The starting design is a 75-residue helical minibinder, and its target is a DUF960 domain-containing protein from Listeria booriae.

Target sequence: MPPKYRTRAIDAEIPYEIQDVLWQLFTIMKESQKPIDYLHVFELSIEPTTQRQTIHHRQEVPKYKKTVHVTLTTTKPMHHTILIIEEADYGMMLFLSDY

Starting design: MTQSERLRREIREWKRELAELAYREAERLSPEEAEEIRAAFERAERSVAKGGDEGLIRAAVGLKRAYRAIEAALQ

Here is the predicted structure of the unmutated complex.
Amino acid sequence: MPPKYRTRAIDAEIPYEIQDVLWQLFTIMKESQKPIDYLHVFELSIEPTTQRQTIHHRQEVPKYKKTVHVTLTTTKPMHHTILIIEEADYGMMLFLSDY
Amino acid sequence: MTQSERLRREIREWKRELAELAYREAERLSPEEAEEIRAAFERAERSVAKGGDEGLIRAAVGLKRAYRAIEAALQ
């Protein structure tokens, strides 16, 4: 598995429980037979009726979007826009503002 | 300097680096590699035109990836 890195901001603000979900979603798509982009966007929001973590996972080239709802066990759901950028040898998780 | 200004500077710098690589290695580039360089410039321009910091990030990363790919192919 290629190395996974995160910015200090991600480390400080995003609990491991959520980071793990984002990496799992990315890995599932990467291991699928579908073409993958080098830039993945995760829009995190709070489902209003259930208070579950909603994650909209999207890429632009080719366009894909998938929405999942996750019941977090140790973390309150949150609102953020988080990227995973895939370089040749590693992935980096960061906030849009980190770049 | 704003993130947008920094991103636009990075895009200009990678465009310059890629153009310099293309010029310097012109006799070593295959037709496919030359086309990839041209296509990388086009993709970066489209990403910038879509706007927002996401588009700028896509352009910067895309140009860097193109540079690295051509550099590796010539090694």

All structures here are computed, and every statement about binding is a prediction drawn from a modeled interface, not a measurement.

The binder leans mainly on its third helix. Its Ile57 and Val61 cover a hydrophobic patch formed by target Tyr38, Ile85, Leu96 and Tyr99, with binder Glu54, Arg58 and Arg65 making polar contacts around them. The first helix meets the target's C-terminal end, and Lys50 on the second pairs with target Glu60. Note that each chain has its own Arg58.

## Candidate 1: Glu54Gln

Binder Glu54 forms a salt bridge with target Arg58, and Glu54Gln keeps its shape while removing its charge. This sequence is predicted to bind far more loosely, so the starting design remains the working design. No reliable complex emerges, which suggests that the charge helps position the binder.

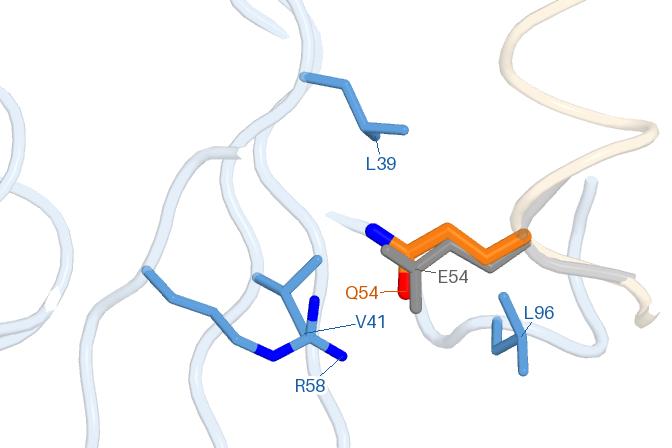
Glu54Gln laid onto the earlier pose near target Val41 and Arg58, with the old side chain gray, the new one orange and target residues blue. The close-ups each come from a single predicted structure, whose polar contacts are dashed; the text follows the consensus of the predictions, so the two can differ.

## Candidate 2: Glu20Arg

Glu20Arg reverses a charge on the first helix, at a position with no steady target contact. The modeled complex is essentially unaffected, and the change is not kept. The arginine finds no lasting partner on the target either, probably why the reversal matters little.

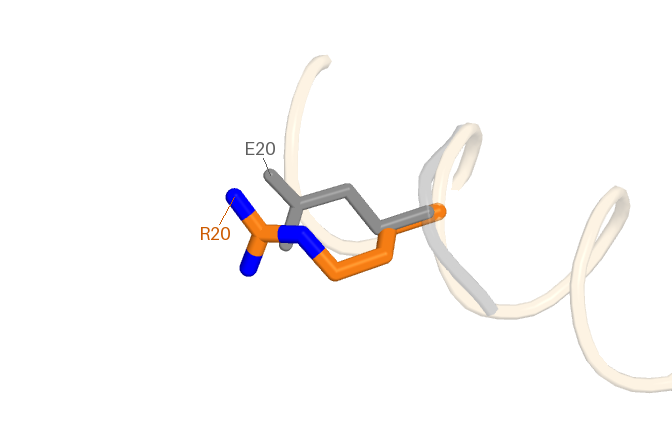
Glu20Arg, with no target residue close enough to draw.

## Candidate 3: Asp53Glu and Glu54Lys

Asp53Glu lengthens a third-helix residue with no steady target contact, while Glu54Lys reverses the charge facing target Arg58. The prediction flags a large affinity loss, and both are dropped. The binder has no dependable placement. Repulsion between lysine and arginine is a plausible cause, although the two changes are not separated.

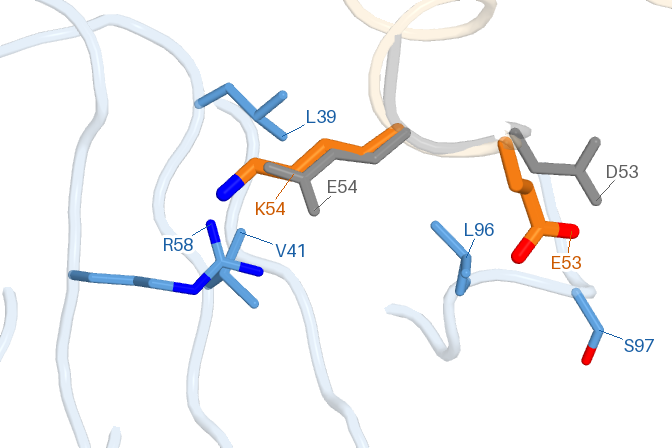
Asp53Glu and Glu54Lys laid onto the earlier pose near target Arg58, Leu96 and Ser97.

## Candidate 4: Arg65Lys

Binder Arg65 rests against target Tyr38 and hydrogen-bonds to the backbone of target Glu86. The sequence containing Arg65Lys is expected to bind about as tightly, and arginine stays. Lysine, also long and positive, reproduces both contacts. Binder Arg6 loses its hydrogen bond to the backbone of target Tyr99, apparently at little cost.

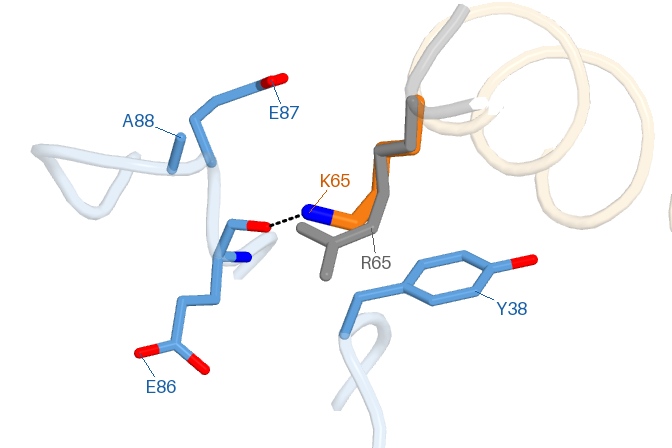
Arg65Lys beside target Tyr38, Glu86 and Glu87.

## Candidate 5: Asp53Met and Ile57Val

Asp53Met replaces the unengaged aspartate, and Ile57Val trims a side chain lying against target Leu96 and Tyr99. When the pair is modeled, the complex is about as stable, and neither is kept. Valine retains only Tyr99, while methionine picks up Leu96, so one change may offset the other. Binder Glu54 also comes near the like-charged target Glu60.

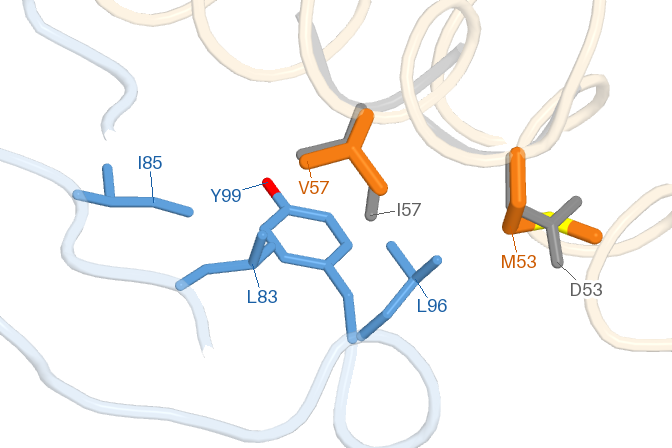
Asp53Met and Ile57Val with target Leu83, Ile85, Leu96 and Tyr99.

## Candidate 6: Arg58Asp

Binder Arg58 forms a salt bridge with target Asp37, lies against target Tyr38, Leu39 and Glu60, and hydrogen-bonds through its backbone to that tyrosine. Arg58Asp is flagged for a large predicted affinity loss and discarded. No convincing pose remains, probably because a short acid gives up the packing and faces two acidic target residues.

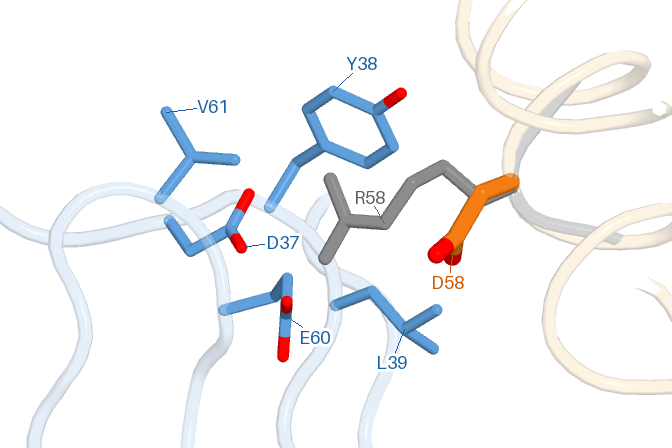
Arg58Asp laid onto the earlier pose among target Asp37, Tyr38, Leu39 and Glu60.

## Candidate 7: Lys64His

Binder Lys64, on the third helix, only grazes target Glu87. The sequence containing Lys64His is predicted to bind far more loosely and is set aside. Its placement is uncertain, and so faint a contact hardly explains the loss, though a long, positive side chain may suit this acidic neighbor better than a mostly neutral ring.

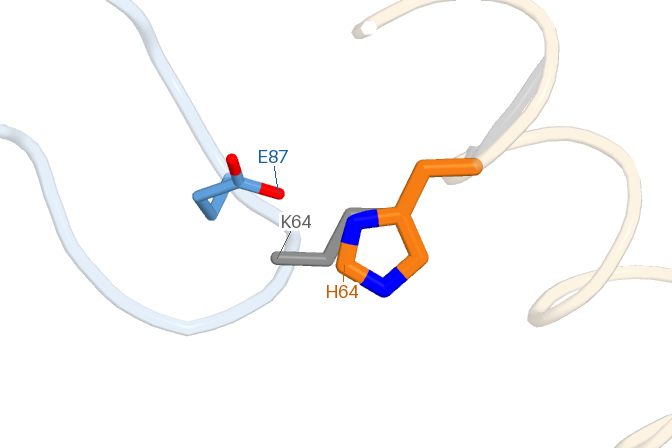
Lys64His laid onto the earlier pose near target Glu87.

## Candidate 8: Ala60Leu

Binder Ala60 just brushes target Tyr99. When Ala60Leu is modeled, the complex is strongly destabilized, so alanine stays. There is no trustworthy pose to inspect, but leucine may be too bulky for the space beside the tyrosine.

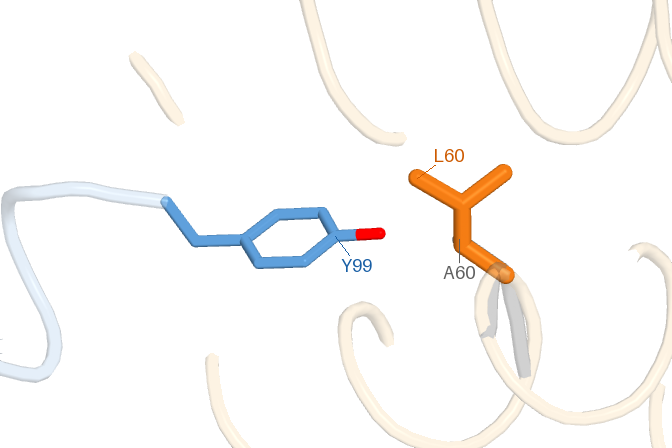
Ala60Leu laid onto the earlier pose beside target Tyr99.

## Candidate 9: Tyr23Glu

Tyr23Glu swaps an aromatic ring for an acid at a first-helix position without steady target contact. The prediction flags an affinity gain, and this becomes the working design. Glutamate does not engage the target either, and binder Arg6 loses its hydrogen bond to target Tyr99, so the contacts leave the gain unexplained.

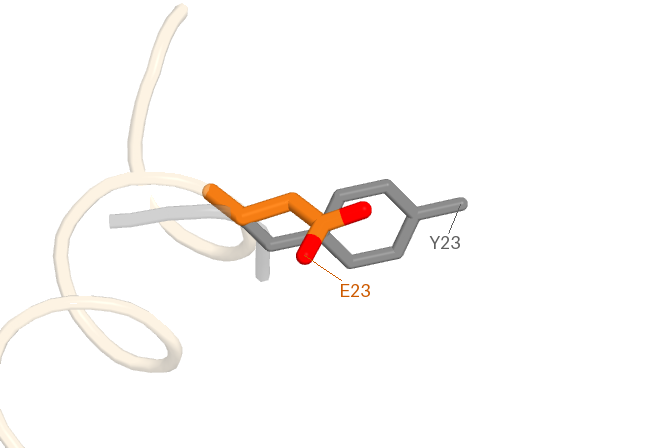
Tyr23Glu, with no target residue near enough to show.

## Candidate 10: Arg58Trp and Gly62Met

Arg58Trp replaces the binder's partner for target Asp37 with a large ring, and Gly62Met adds a side chain where glycine skims target Tyr38. This sequence is expected to bind far more loosely and is rejected. No clear binding arrangement appears. Lost charge, crowding or both could be responsible.

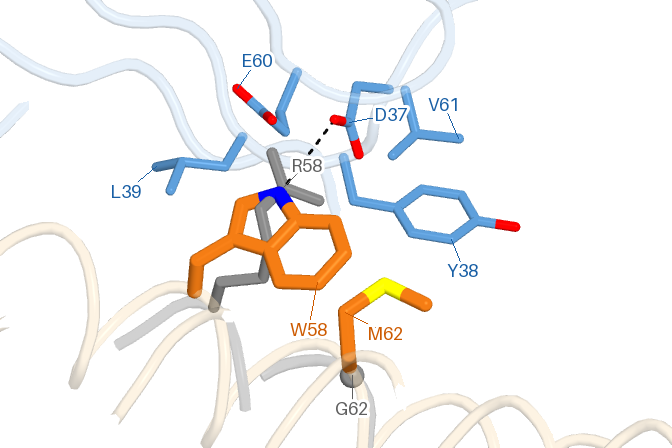
Arg58Trp and Gly62Met with target Asp37, Tyr38, Leu39 and Glu60.

## Candidate 11: Asp53Asn

In the working design, Asp53 lightly touches target Leu96. When Asp53Asn is modeled, the complex is stabilized, and the change is carried forward with Tyr23Glu. Asparagine touches Leu96 just as lightly, while binder Arg6 regains its hydrogen bond. Removing a charge beside leucine may help, but the earlier methionine, paired with Ile57Val, gave no net gain, so the reason is uncertain.

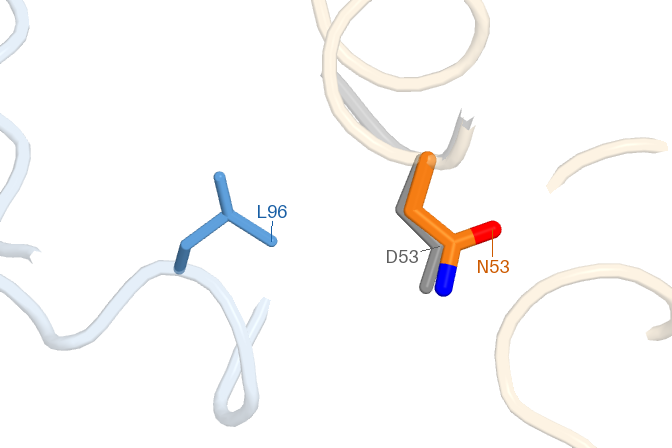
Asp53Asn next to target Leu96.

## Candidate 12: Glu54Asp

Glu54Asp shortens the binder acid that pairs with target Arg58 and lies near target Glu60. A large affinity loss is predicted, and glutamate stays. The salt bridge survives, but aspartate sits close to the like-charged target Glu43, and binder Glu10 loses its hydrogen bond to target Tyr99. Reach therefore seems to matter here as well as charge.

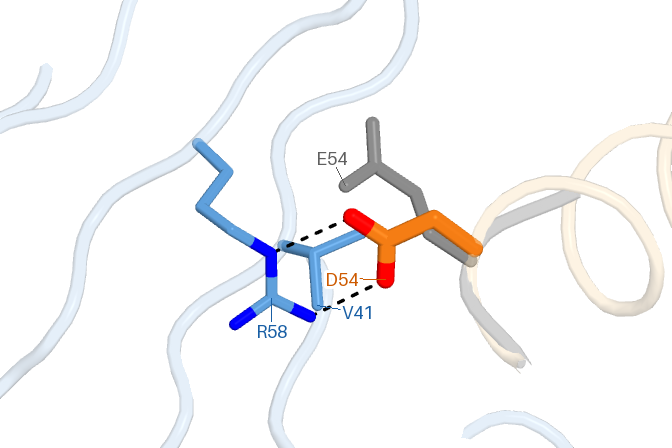
Glu54Asp near target Val41 and Arg58, with the old binder laid onto the new pose.

## Candidate 13: Ile57His and Lys64Arg

Ile57His puts a polar ring where isoleucine now nestles against target Leu83, Leu96 and Tyr99, and Lys64Arg alters the residue grazing target Glu87. The sequence containing both is predicted to bind far more loosely and is not kept. It has no reliable pose. Histidine plausibly suits the hydrophobic patch poorly, but this pair alone cannot assign the blame.

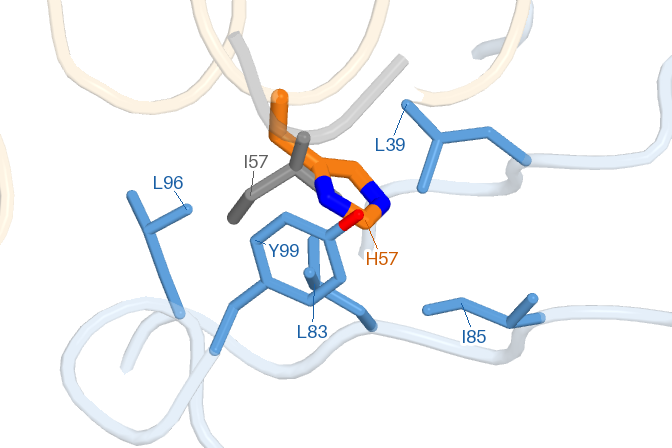
Ile57His among target Leu83, Ile85, Leu96 and Tyr99.

## Candidate 14: Arg58Met and Ala60Val

Arg58Met removes a binder charge that now pairs with both target Asp37 and Glu60, while Ala60Val enlarges the residue brushing target Tyr99. The modeled complex is destabilized, and the working design stands.

Methionine preserves the packing and backbone hydrogen bond but neither salt bridge, and valine settles against Tyr99. Binder Arg43 now reaches target Asp37, Tyr38 and Val61, while binder Glu10 loses its hydrogen bond to Tyr99. The new contacts apparently fail to repay the lost ones.

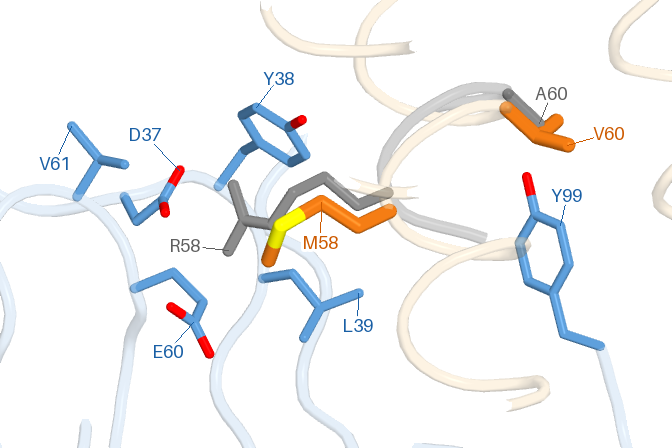
Arg58Met and Ala60Val with target Asp37, Tyr38, Glu60 and Tyr99.

## Candidate 15: Gly55Ser and Lys64Arg

Gly55Ser changes a third-helix position with no steady target contact, and Lys64Arg extends the residue that only just reaches target Glu87. The prediction flags an affinity gain, and both join the working design. Serine stays unengaged, whereas arginine forms a salt bridge with Glu87 and a hydrogen bond to target Tyr99. Its broad guanidinium group is the likelier contributor, though serine could help by steadying the helix. This also points to histidine as the problem in candidate 13.

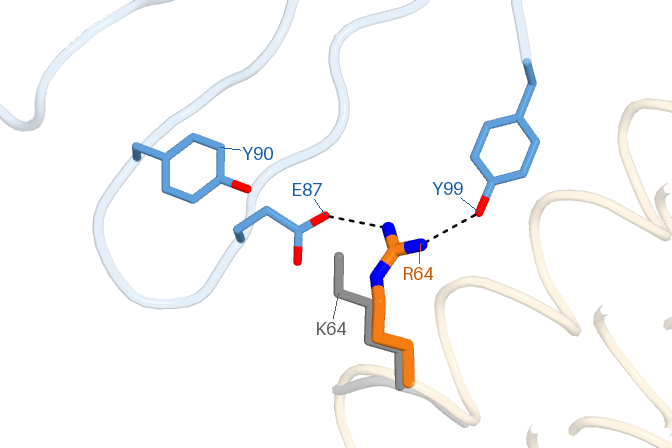
Lys64Arg with target Glu87, Tyr90 and Tyr99.

## Candidate 16: Arg65Tyr

Binder Arg65 still lies on target Tyr38 and hydrogen-bonds to the backbone of target Glu86. The sequence containing Arg65Tyr is expected to bind far more loosely and is discarded. Tyrosine keeps the packing but loses the hydrogen bond that lysine preserved, a likely reason for the drop. Elsewhere, binder Glu54 gains contact with target Leu96, and binder Glu10 stops packing against target Tyr99.

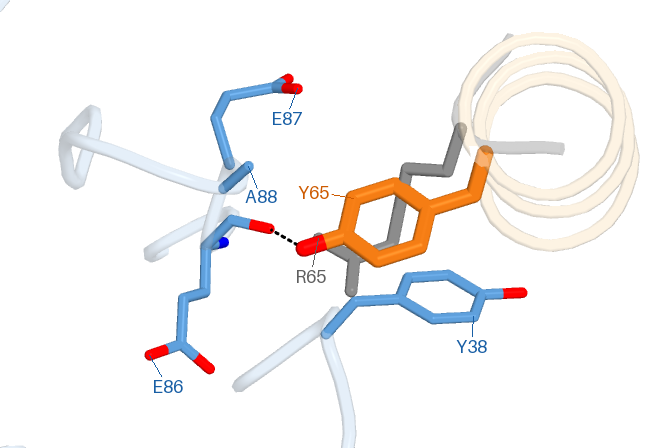
Arg65Tyr beside target Tyr38, Glu86 and Glu87.

## Candidate 17: Gln3Asn and Arg65Leu

Gln3Asn shortens a first-helix residue that touches target Ser97 and hydrogen-bonds to the backbones of target Leu96 and Tyr99. Arg65Leu replaces the residue spanning target Tyr38 and Glu86. When both are modeled, the complex is destabilized, and neither is kept.

Asparagine merely grazes Ser97, leucine rests on target Tyr38 and Glu87, and binder Ile57 loses touch with target Leu83 and Leu96. Both changed positions give up hydrogen bonds to the target backbone, so either could account for the decline.

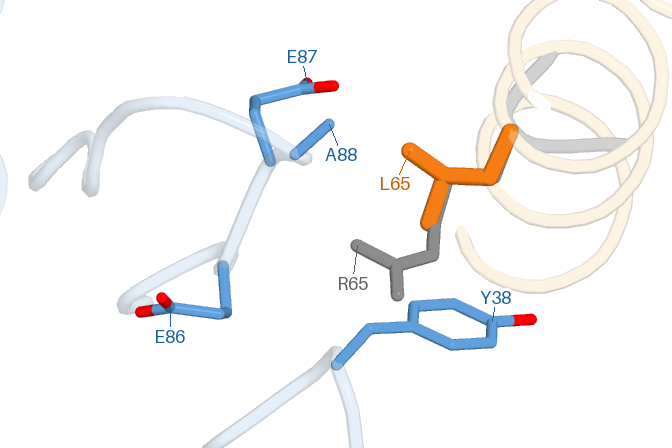
Arg65Leu beside target Tyr38, Glu86 and Glu87.

## What this target wants

The best design is candidate 15, which carries Tyr23Glu, Asp53Asn, Gly55Ser and Lys64Arg and is predicted to bind far better than the start.

Final design: MTQSERLRREIREWKRELAELAEREAERLSPEEAEEIRAAFERAERSVAKGGNESLIRAAVGLRRAYRAIEAALQ

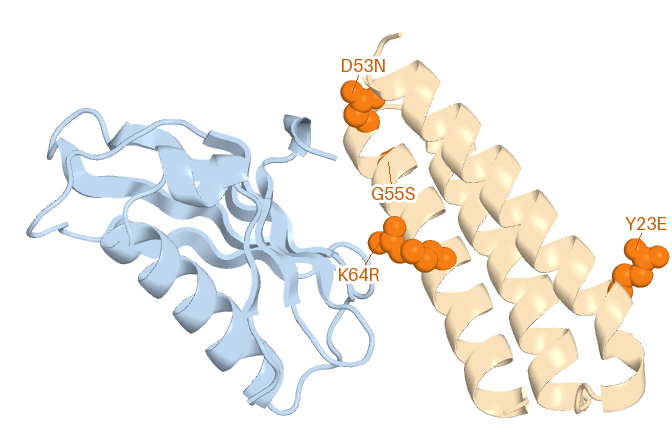
The whole final complex, with the target pale blue, the binder pale orange and side chains that differ from the start as orange spheres.

The predictions favor a hydrophobic center ringed by long polar side chains. Binder Ile57 and Val61 cover target Tyr38, Leu83, Ile85, Leu96 and Tyr99, although position 61 is never varied. Around them, the models favor glutamate at binder position 54 for target Arg58, arginine at 58 for target Asp37, and arginine at 64 for target Glu87 and Tyr99. Either arginine or lysine at 65 reaches the backbone of target Glu86. Binder Gln3, Leu7 and Glu10 hold the target's C-terminal end, and binder Lys50 pairs with target Glu60. Glutamate at binder position 23 and asparagine at 53 are also favored, for less clear reasons.

On the binder, the predictions argue against neutralizing or shortening Glu54, giving up the positive charge at 58 or 65, and placing leucine at 60 or histidine at 64, and probably against a polar ring at 57.